User: The target is a putative divalent-cation tolerance protein from Dinoroseobacter.

Target sequence: MTEALAPETPLHLSVTCPDVETAKLLGRRALSARLVACANVLPGVSSLYWWQGTLCEDAEVLLSFKTLERHRTALAALIAQGHPYELPAITWIPVAMSDDLVAWITAETEG

Starting nanobody, numbered sequentially along the chain: QVQLQESGGGLVQPGGSLRLSCAASGTLADRTYLGWYRQAPGKERELVASIIRDVFLEYAESVEGRFTISRDNVKNTLYLQMNSLKPEDTAMYYCRDEETGSWGQGTQVTVSS

Modelled complex:
Amino acid sequence: MTEALAPETPLHLSVTCPDVETAKLLGRRALSARLVACANVLPGVSSLYWWQGTLCEDAEVLLSFKTLERHRTALAALIAQGHPYELPAITWIPVAMSDDLVAWITAETEG
Amino acid sequence: QVQLQESGGGLVQPGGSLRLSCAASGTLADRTYLGWYRQAPGKERELVASIIRDVFLEYAESVEGRFTISRDNVKNTLYLQMNSLKPEDTAMYYCRDEETGSWGQGTQVTVSS
């Protein structure tokens, strides 16, 4: 299905939240757990999607993290546990970064 | 795949202490996010405590200050130290690997006089 990424691979991991307060709460928990180097909170997202045959539109907030693949599974589990949605849309992508930025992420997530 | 086995439950009087252990078949050092849950008869299973590495500990409000979660990666064991036990702590206690969703079989804790 998916190919395994090297543990040191830098990632952006993202999830949509119902509001800024939820996004900041989840962001602070992830930072306190040393699973991410930073959390970006972007309000003003309009989410359009089909749900049980109905076209829905919701205002949401995008929460995005800079982290490494070795932390992905724990981060996703932590976010899902604290998230108010039954199925939060947690996604991630590998990202090329400068050596200095990778070093910073590594240092901030070593616990 | 991690297999989990709880032990250390038993019958104890109110105010007493117990230490629960959870042995893992794999290396706990590879498991970042672990938790203890409990289920009383007729109730839903609830989170009691969780630990990420050794740096992020969370507790249910009802056990804060009385229970301590910890891990020993040399002994490959997750612990729950339970002090000042109350009758309402009576439940089946389970450990869980939060990353895989794997559960142990459970160990019974009964607090009664």
């Amino acid at each position: 299905m998916t190919e395994a990424l090297a543990p040191e691979t830098p990632l952006h991991l993202s999830v949509t939240c119902p509001d800024v307060e939820t996004a900041k709460l989840l962001g602070r928990r992830a930072l306190s757990a040393r699973l991410v180097a930073c959390a970006n909170v972007l309000p003003g997202v309009s989410s359009l999607y089909w749900w049980q045959g109905t076209l829905c539109e919701d205002a949401e907030v995008l929460l995005s993290f800079k982290t490494l693949e070795r932390h992905r599974t724990a981060l996703a589990a932590l976010i899902a546990q604290g998230h108010p949605y039954e199925l939060p849309a947690i996604t991630w992508i590998p990202v090329a970064m400068s050596d200095d930025l990778v070093a910073w992420i590594t240092a901030e997530t070593e616990g | 795949q991690v297999q989990l086995q709880e032990s250390g439950g038993g019958l104890v009087q109110p105010g007493g202490s117990l230490r629960l252990s959870c042995a893992a078949s794999g290396t706990l050092a590879d498991r970042t996010y672990l938790g203890w849950y409990r289920q009383a008869p007729g109730k839903e299973r609830e989170l009691v405590a969780s630990i990420i590495r050794d740096v992020f500990l969370e507790y249910a409000e009802s056990v804060e200050g009385r229970f301590t979660i910890s891990r020993d990666n040399v002994k490959n064991t997750l612990y729950l130290q339970m002090n000042s036990l109350k009758p309402e702590d009576t439940a089946m206690y389970y450990c869980r690997d939060e990353e895989t969703g794997s559960w142990g079989q459970g160990t019974q804790v009964t607090v009664s006089s």

Expert: All structures and outcomes here come from computational prediction, not from measurement.

User: The first trial is Tyr33→Phe in the binder's CDR1. The tyrosine packs against target Ala77 and Leu78 and hydrogen-bonds to Gln81. Would the variant bind less well than the starting design?

Expert: No, it is predicted to bind about as well, so Tyr33 stays. Phenylalanine keeps the packing and loses the hydrogen bond, suggesting that the hydroxyl adds little.

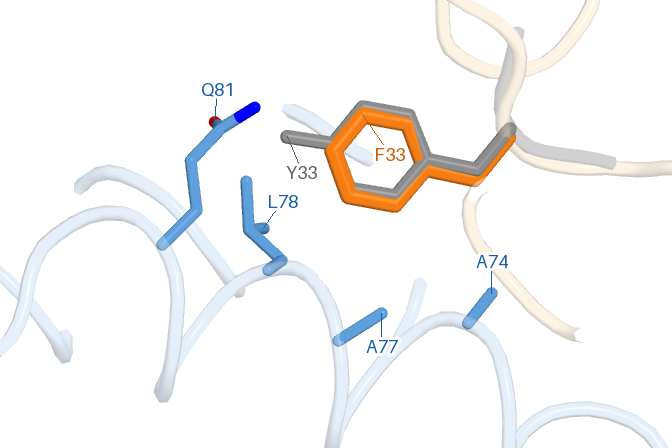
Tyr33→Phe near target Ala77, Leu78 and Gln81, with the old side chain gray, the new one orange and target residues blue. Each close-up shows one of several predicted models, with close polar atoms joined by dashes; the text goes by what most predictions agree on, which may be fewer bonds.

User: Binder Glu58, in CDR2, forms a salt bridge with target Arg29. What's the verdict on Glu58→Met?

Expert: Unfavorable: weaker predicted binding. No reliable pose emerges, plausibly because neutral methionine cannot pair with the arginine's charge.

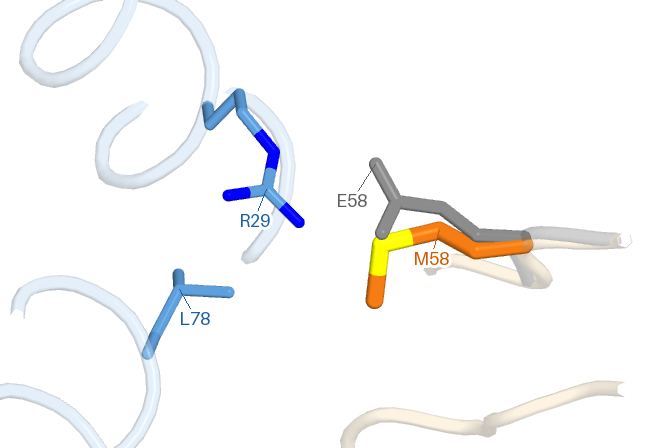
Glu58→Met, laid onto the earlier pose, near target Arg29 and Leu78.

User: Back to binder Tyr33, against target Ala77, Leu78 and Gln81. Should Tyr33→Asp be avoided?

Expert: Yes, predicted binding drops sharply, and the binder cannot be placed confidently. A short, charged side chain probably suits this nonpolar stretch of helix poorly.

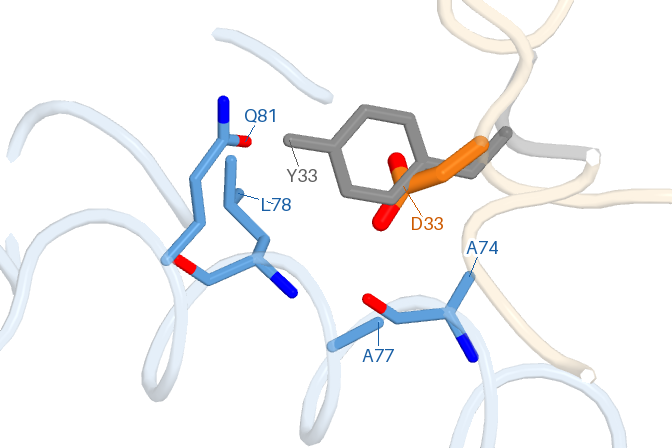
Tyr33→Asp, laid onto the earlier pose, near target Ala77, Leu78 and Gln81.

User: Binder Val55, in CDR2, has no consistent target contact. Does Val55→Ser weaken or strengthen the association?

Expert: It strengthens the predicted association and becomes the running best. Serine only grazes target Gly111, which hardly explains the gain. A small polar residue may simply suit this exposed spot.

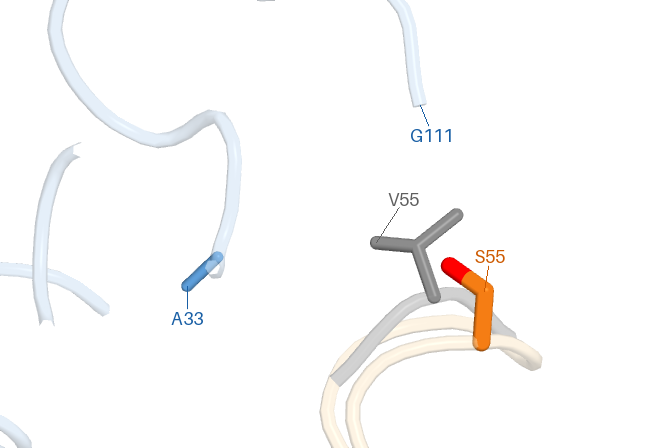
Val55→Ser near target Ala33 and Gly111.

User: Its neighbor Phe56 rests on target Ser32 and Ala33. Is it correct that Phe56→Leu outperforms the running best?

Expert: Incorrect; it is predicted to underperform badly. Leucine touches only target Ala33. Binder Ile52 and Ser55 gain contact with that alanine, but binder Arg53 loses its hydrogen bond to the alanine's backbone. The flat ring may help seat the whole loop.

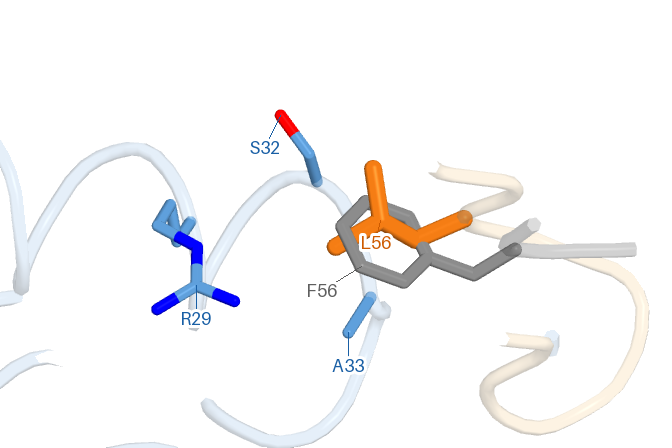
Phe56→Leu near target Arg29, Ser32 and Ala33.

User: Binder Ile52, also in CDR2, contacts target Leu35 and Leu78. Would Ile52→Val bind less well than the running best?

Expert: No, it is predicted to bind better, and the swap joins Ser55 in the running best. Valine keeps target Leu35 and trades Leu78 for Ala33. Being one carbon smaller, it may let the loop settle more snugly.

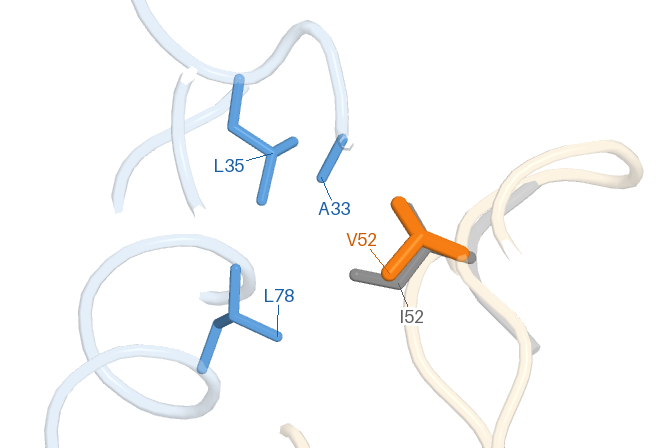
Ile52→Val near target Ala33, Leu35 and Leu78.

User: Binder Phe56 still lies on target Ser32 and Ala33. What's the verdict on Phe56→Met?

Expert: Unfavorable: much weaker predicted binding. Methionine keeps both contacts and also reaches target Arg29 and Leu78, so lost contacts are not the explanation. A flexible chain is probably a poor substitute for a rigid ring.

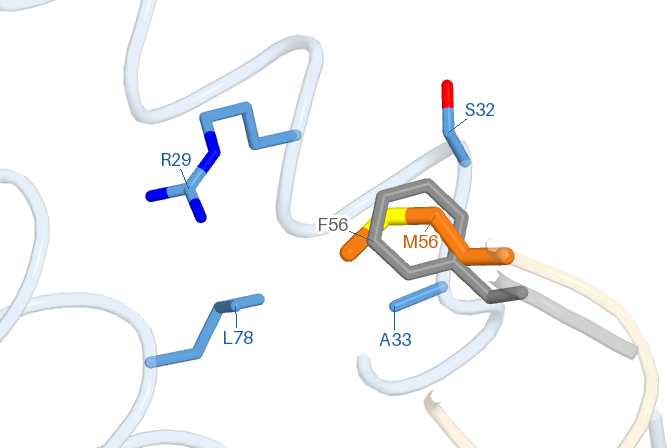
Phe56→Met near target Arg29, Ser32, Ala33 and Leu78.

User: Should Phe56→Ser, replacing the same ring over target Ser32 and Ala33, be avoided?

Expert: Yes, predicted binding falls steeply. Serine meets only target Ala33 and is likely too small to cover this surface.

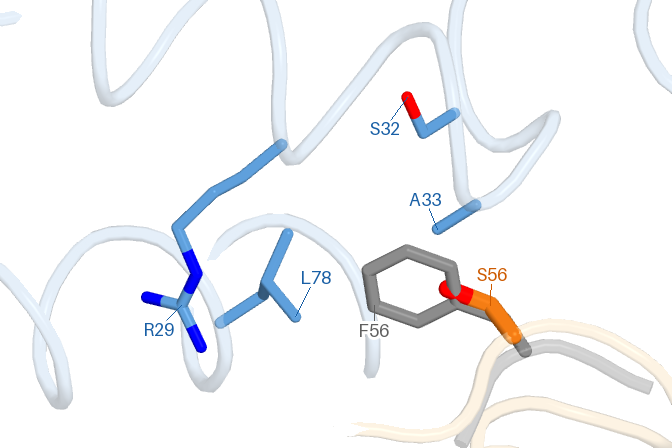
Phe56→Ser near target Arg29, Ser32, Ala33 and Leu78.

User: In CDR3, binder Glu98 just brushes target Ala77. Does Glu98→Asp weaken or strengthen the association?

Expert: It weakens it in the prediction. Aspartate skims target Ala77 and Gln81, and binder Tyr33 regains its hydrogen bond to Gln81. Those contacts don't explain the decline, though holding a charge on a shorter chain may be unfavorable here.

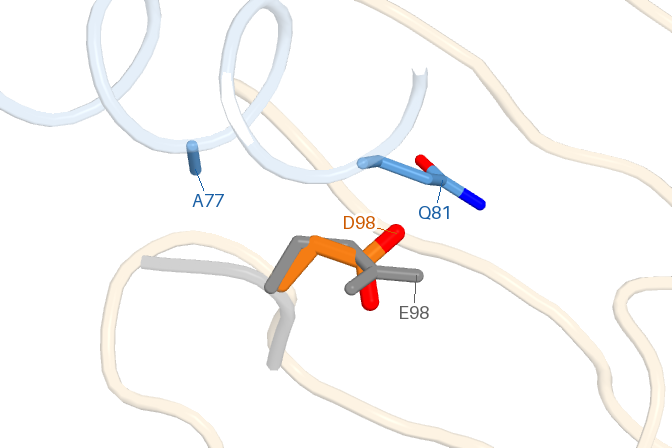
Glu98→Asp near target Ala77 and Gln81.

User: The next trial is Phe56→Ile, again where the binder meets target Ser32 and Ala33. Does it outperform the running best?

Expert: No, it is predicted to fall far short, with no dependable pose. Isoleucine is hydrophobic too, so the ring's shape seems to matter beyond its greasiness.

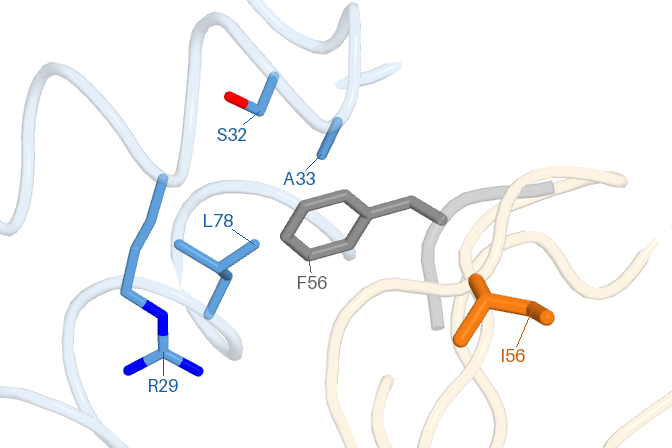
Phe56→Ile near target Arg29, Ser32, Ala33 and Leu78.

User: In the running best, binder Tyr33 packs against target Ala77 and Leu78. Would Tyr33→Arg bind less well?

Expert: Yes, far less well by prediction, and the pose becomes uncertain. Positive charge appears to fit this nonpolar patch as poorly as negative charge.

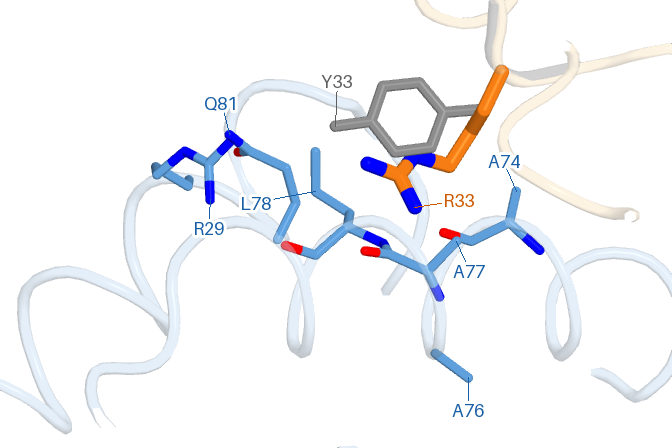
Tyr33→Arg, laid onto the earlier pose, near target Arg29, Ala77, Leu78 and Gln81.

User: What's the verdict on Tyr33→Leu, at that same contact with target Ala77 and Leu78?

Expert: Unfavorable: a large predicted loss. Leucine retains both contacts, and binder Glu98 gains a hydrogen bond to target Gln81, so the contacts don't account for it. Since phenylalanine is tolerated, the position probably needs a broad aromatic face.

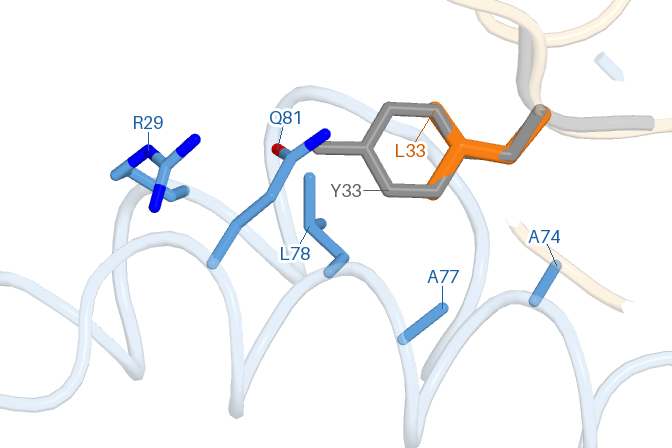
Tyr33→Leu near target Ala77, Leu78 and Gln81.

User: Binder Glu98 still only grazes target Ala77. Should Glu98→Met be avoided?

Expert: No, it boosts predicted binding, and Met98 joins Val52 and Ser55 in the running best. Methionine packs against target Gln81. A long, uncharged side chain can probably lie along this helix without the cost of partly burying a carboxylate, which also fits the aspartate result.

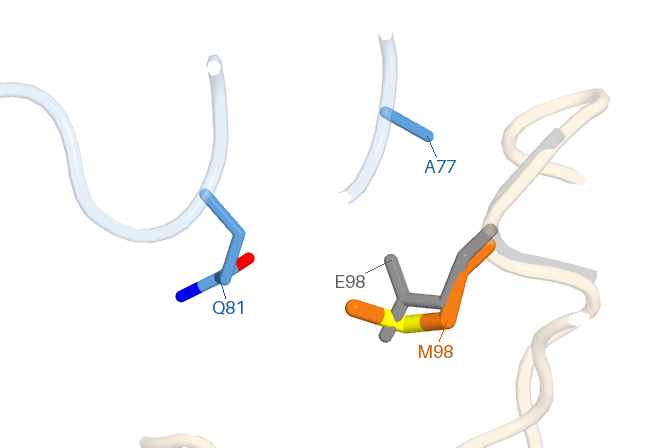
Glu98→Met near target Ala77 and Gln81.

User: Binder Phe56 now covers target Arg29, Ser32 and Ala33. Does Phe56→Pro weaken or strengthen the association?

Expert: It greatly weakens the predicted association. Proline makes no lasting target contact. Binder Leu57 picks up target Leu78, while binder Leu47 loses target Gln81. Besides removing the aromatic ring, proline may distort the backbone and shift the binder.

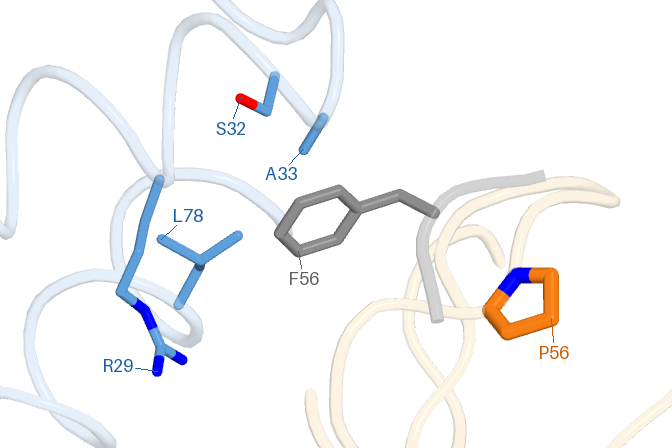
Phe56→Pro near target Arg29, Ser32, Ala33 and Leu78.

User: Binder Arg96, in CDR3, lightly touches target Gln81. Is it correct that Arg96→Trp outperforms the running best?

Expert: Incorrect; it is predicted to do far worse, and no trustworthy pose results. So faint a contact doesn't explain this. The bulky indole may crowd the interface or disturb CDR3.

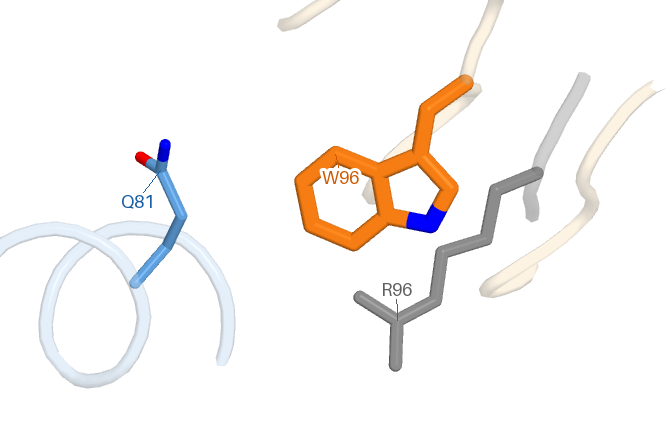
Arg96→Trp near target Gln81.

User: Binder Glu99, in CDR3, leans on target Thr73 and Ala74. Would Glu99→Asp bind less well than the running best?

Expert: Yes, less well by prediction. Aspartate keeps target Ala74 but loses Thr73. The charge is unchanged, so glutamate's extra reach is the likely advantage.

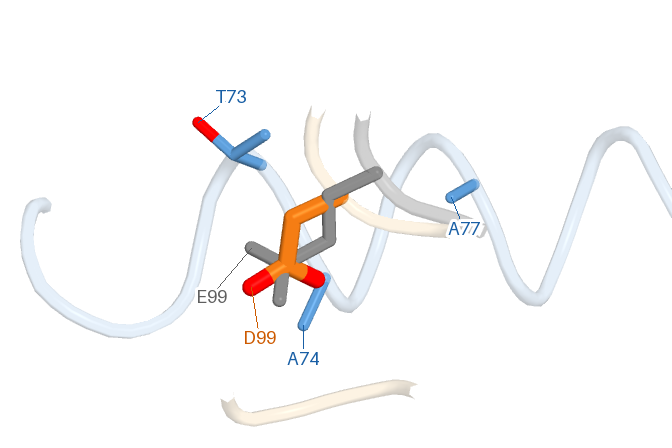
Glu99→Asp near target Thr73, Ala74 and Ala77.

User: Phe56→Ser returns, now with Met98 in the binder and the ring lying on target Arg29, Ser32 and Ala33. What's the verdict?

Expert: Unfavorable: much weaker predicted binding again. Serine holds only target Ala33, and the gain in CDR3 apparently cannot compensate for the missing ring.

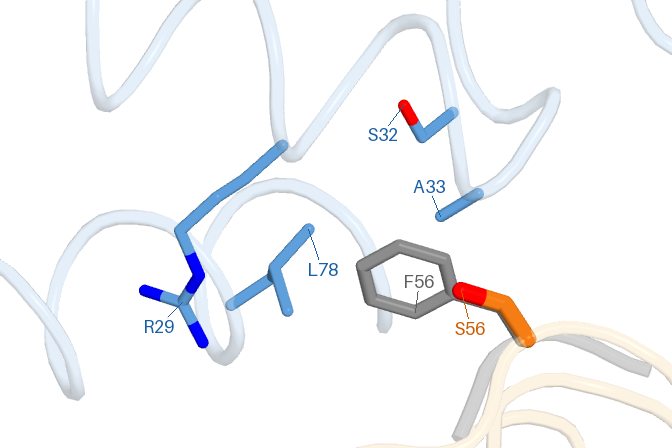
Phe56→Ser near target Arg29, Ser32, Ala33 and Leu78.

User: Tyr33→Arg also recurs alongside Met98, with the tyrosine still against target Ala77 and Leu78. Should it be avoided?

Expert: Yes, predicted binding plunges, once more without a confident placement. The preference for an aromatic residue seems to hold in both backgrounds.

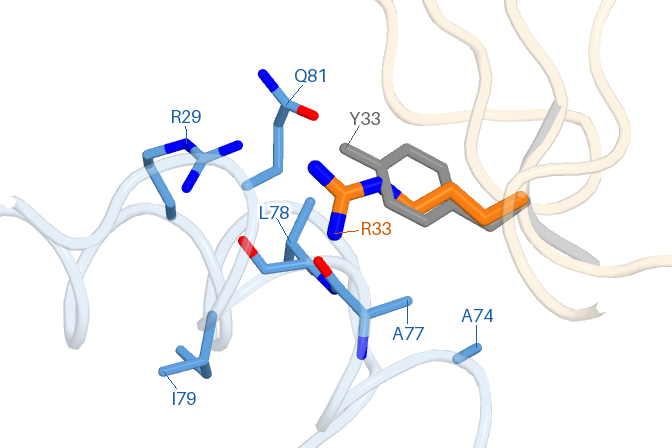
Tyr33→Arg, laid onto the earlier pose, near target Ala77, Leu78 and Gln81.

User: Binder Arg53, in CDR2, hydrogen-bonds to target His71 and the backbones of Ala33, Arg34 and Thr109, and packs against Gly111. Does Arg53→Trp weaken or strengthen the association?

Expert: It weakens the predicted association. Tryptophan packs against target Leu35, His71 and Gly111 but makes none of those hydrogen bonds. Its bulk probably recovers only part of what arginine's several donor groups provide.

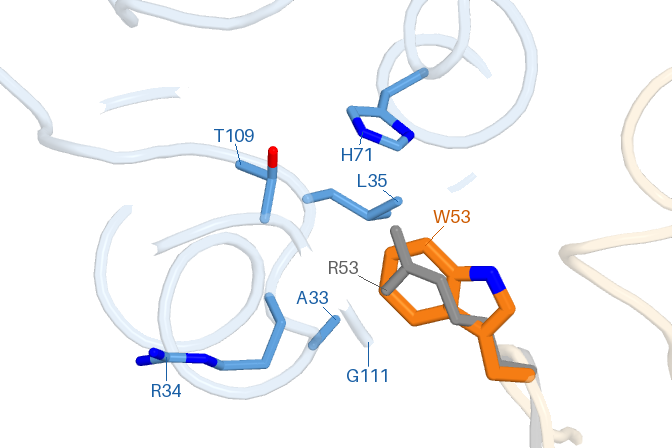
Arg53→Trp near target Ala33, Arg34, Leu35, His71, Thr109 and Gly111.

User: Which design is best overall?

Expert: The one carrying Ile52→Val, Val55→Ser and Glu98→Met. It has a confidently modelled interface and is predicted to bind far better than the start.

Its sequence: QVQLQESGGGLVQPGGSLRLSCAASGTLADRTYLGWYRQAPGKERELVASIVRDSFLEYAESVEGRFTISRDNVKNTLYLQMNSLKPEDTAMYYCRDMETGSWGQGTQVTVSS

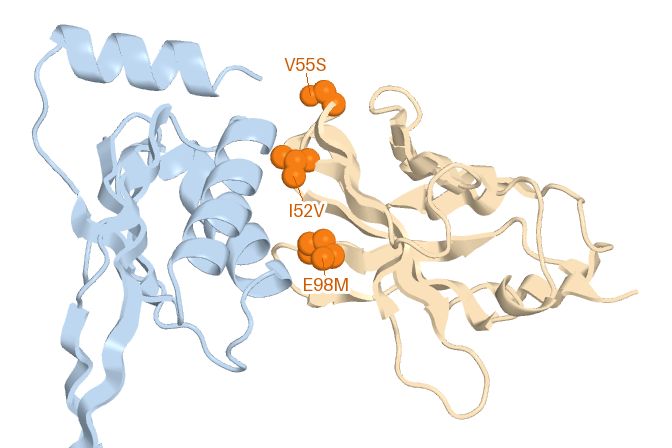
The final complex, with the target pale blue, the binder pale orange and the side chains that differ from the start as orange spheres.

User: What does this target want from a binder?

Expert: The predictions favor two aromatic anchors: binder Phe56 over target Arg29, Ser32 and Ala33, and tyrosine or phenylalanine at binder position 33 against target Ala77 and Leu78. They also favor binder Arg53 for its hydrogen bonds to the target's backbone and His71, and binder Glu58 as the charge partner of target Arg29.

Around these, they prefer a compact valine at binder position 52 against target Ala33 and Leu35, serine at 55, uncharged methionine at 98 against target Gln81, and glutamate at 99 to reach target Thr73 and Ala74. In the final model, binder Thr32 also packs against target Ala74, while framework Tyr37 hydrogen-bonds to target Gln81 and Leu47 packs against it, though none of the three is varied.

The predictions argue most strongly against non-aromatic residues at binder positions 33 and 56, even hydrophobic ones, and against tryptophan at 96. They also disfavor shortening Glu98 or Glu99 to aspartate, and trading the polar contacts of Arg53 or Glu58 for hydrophobic bulk.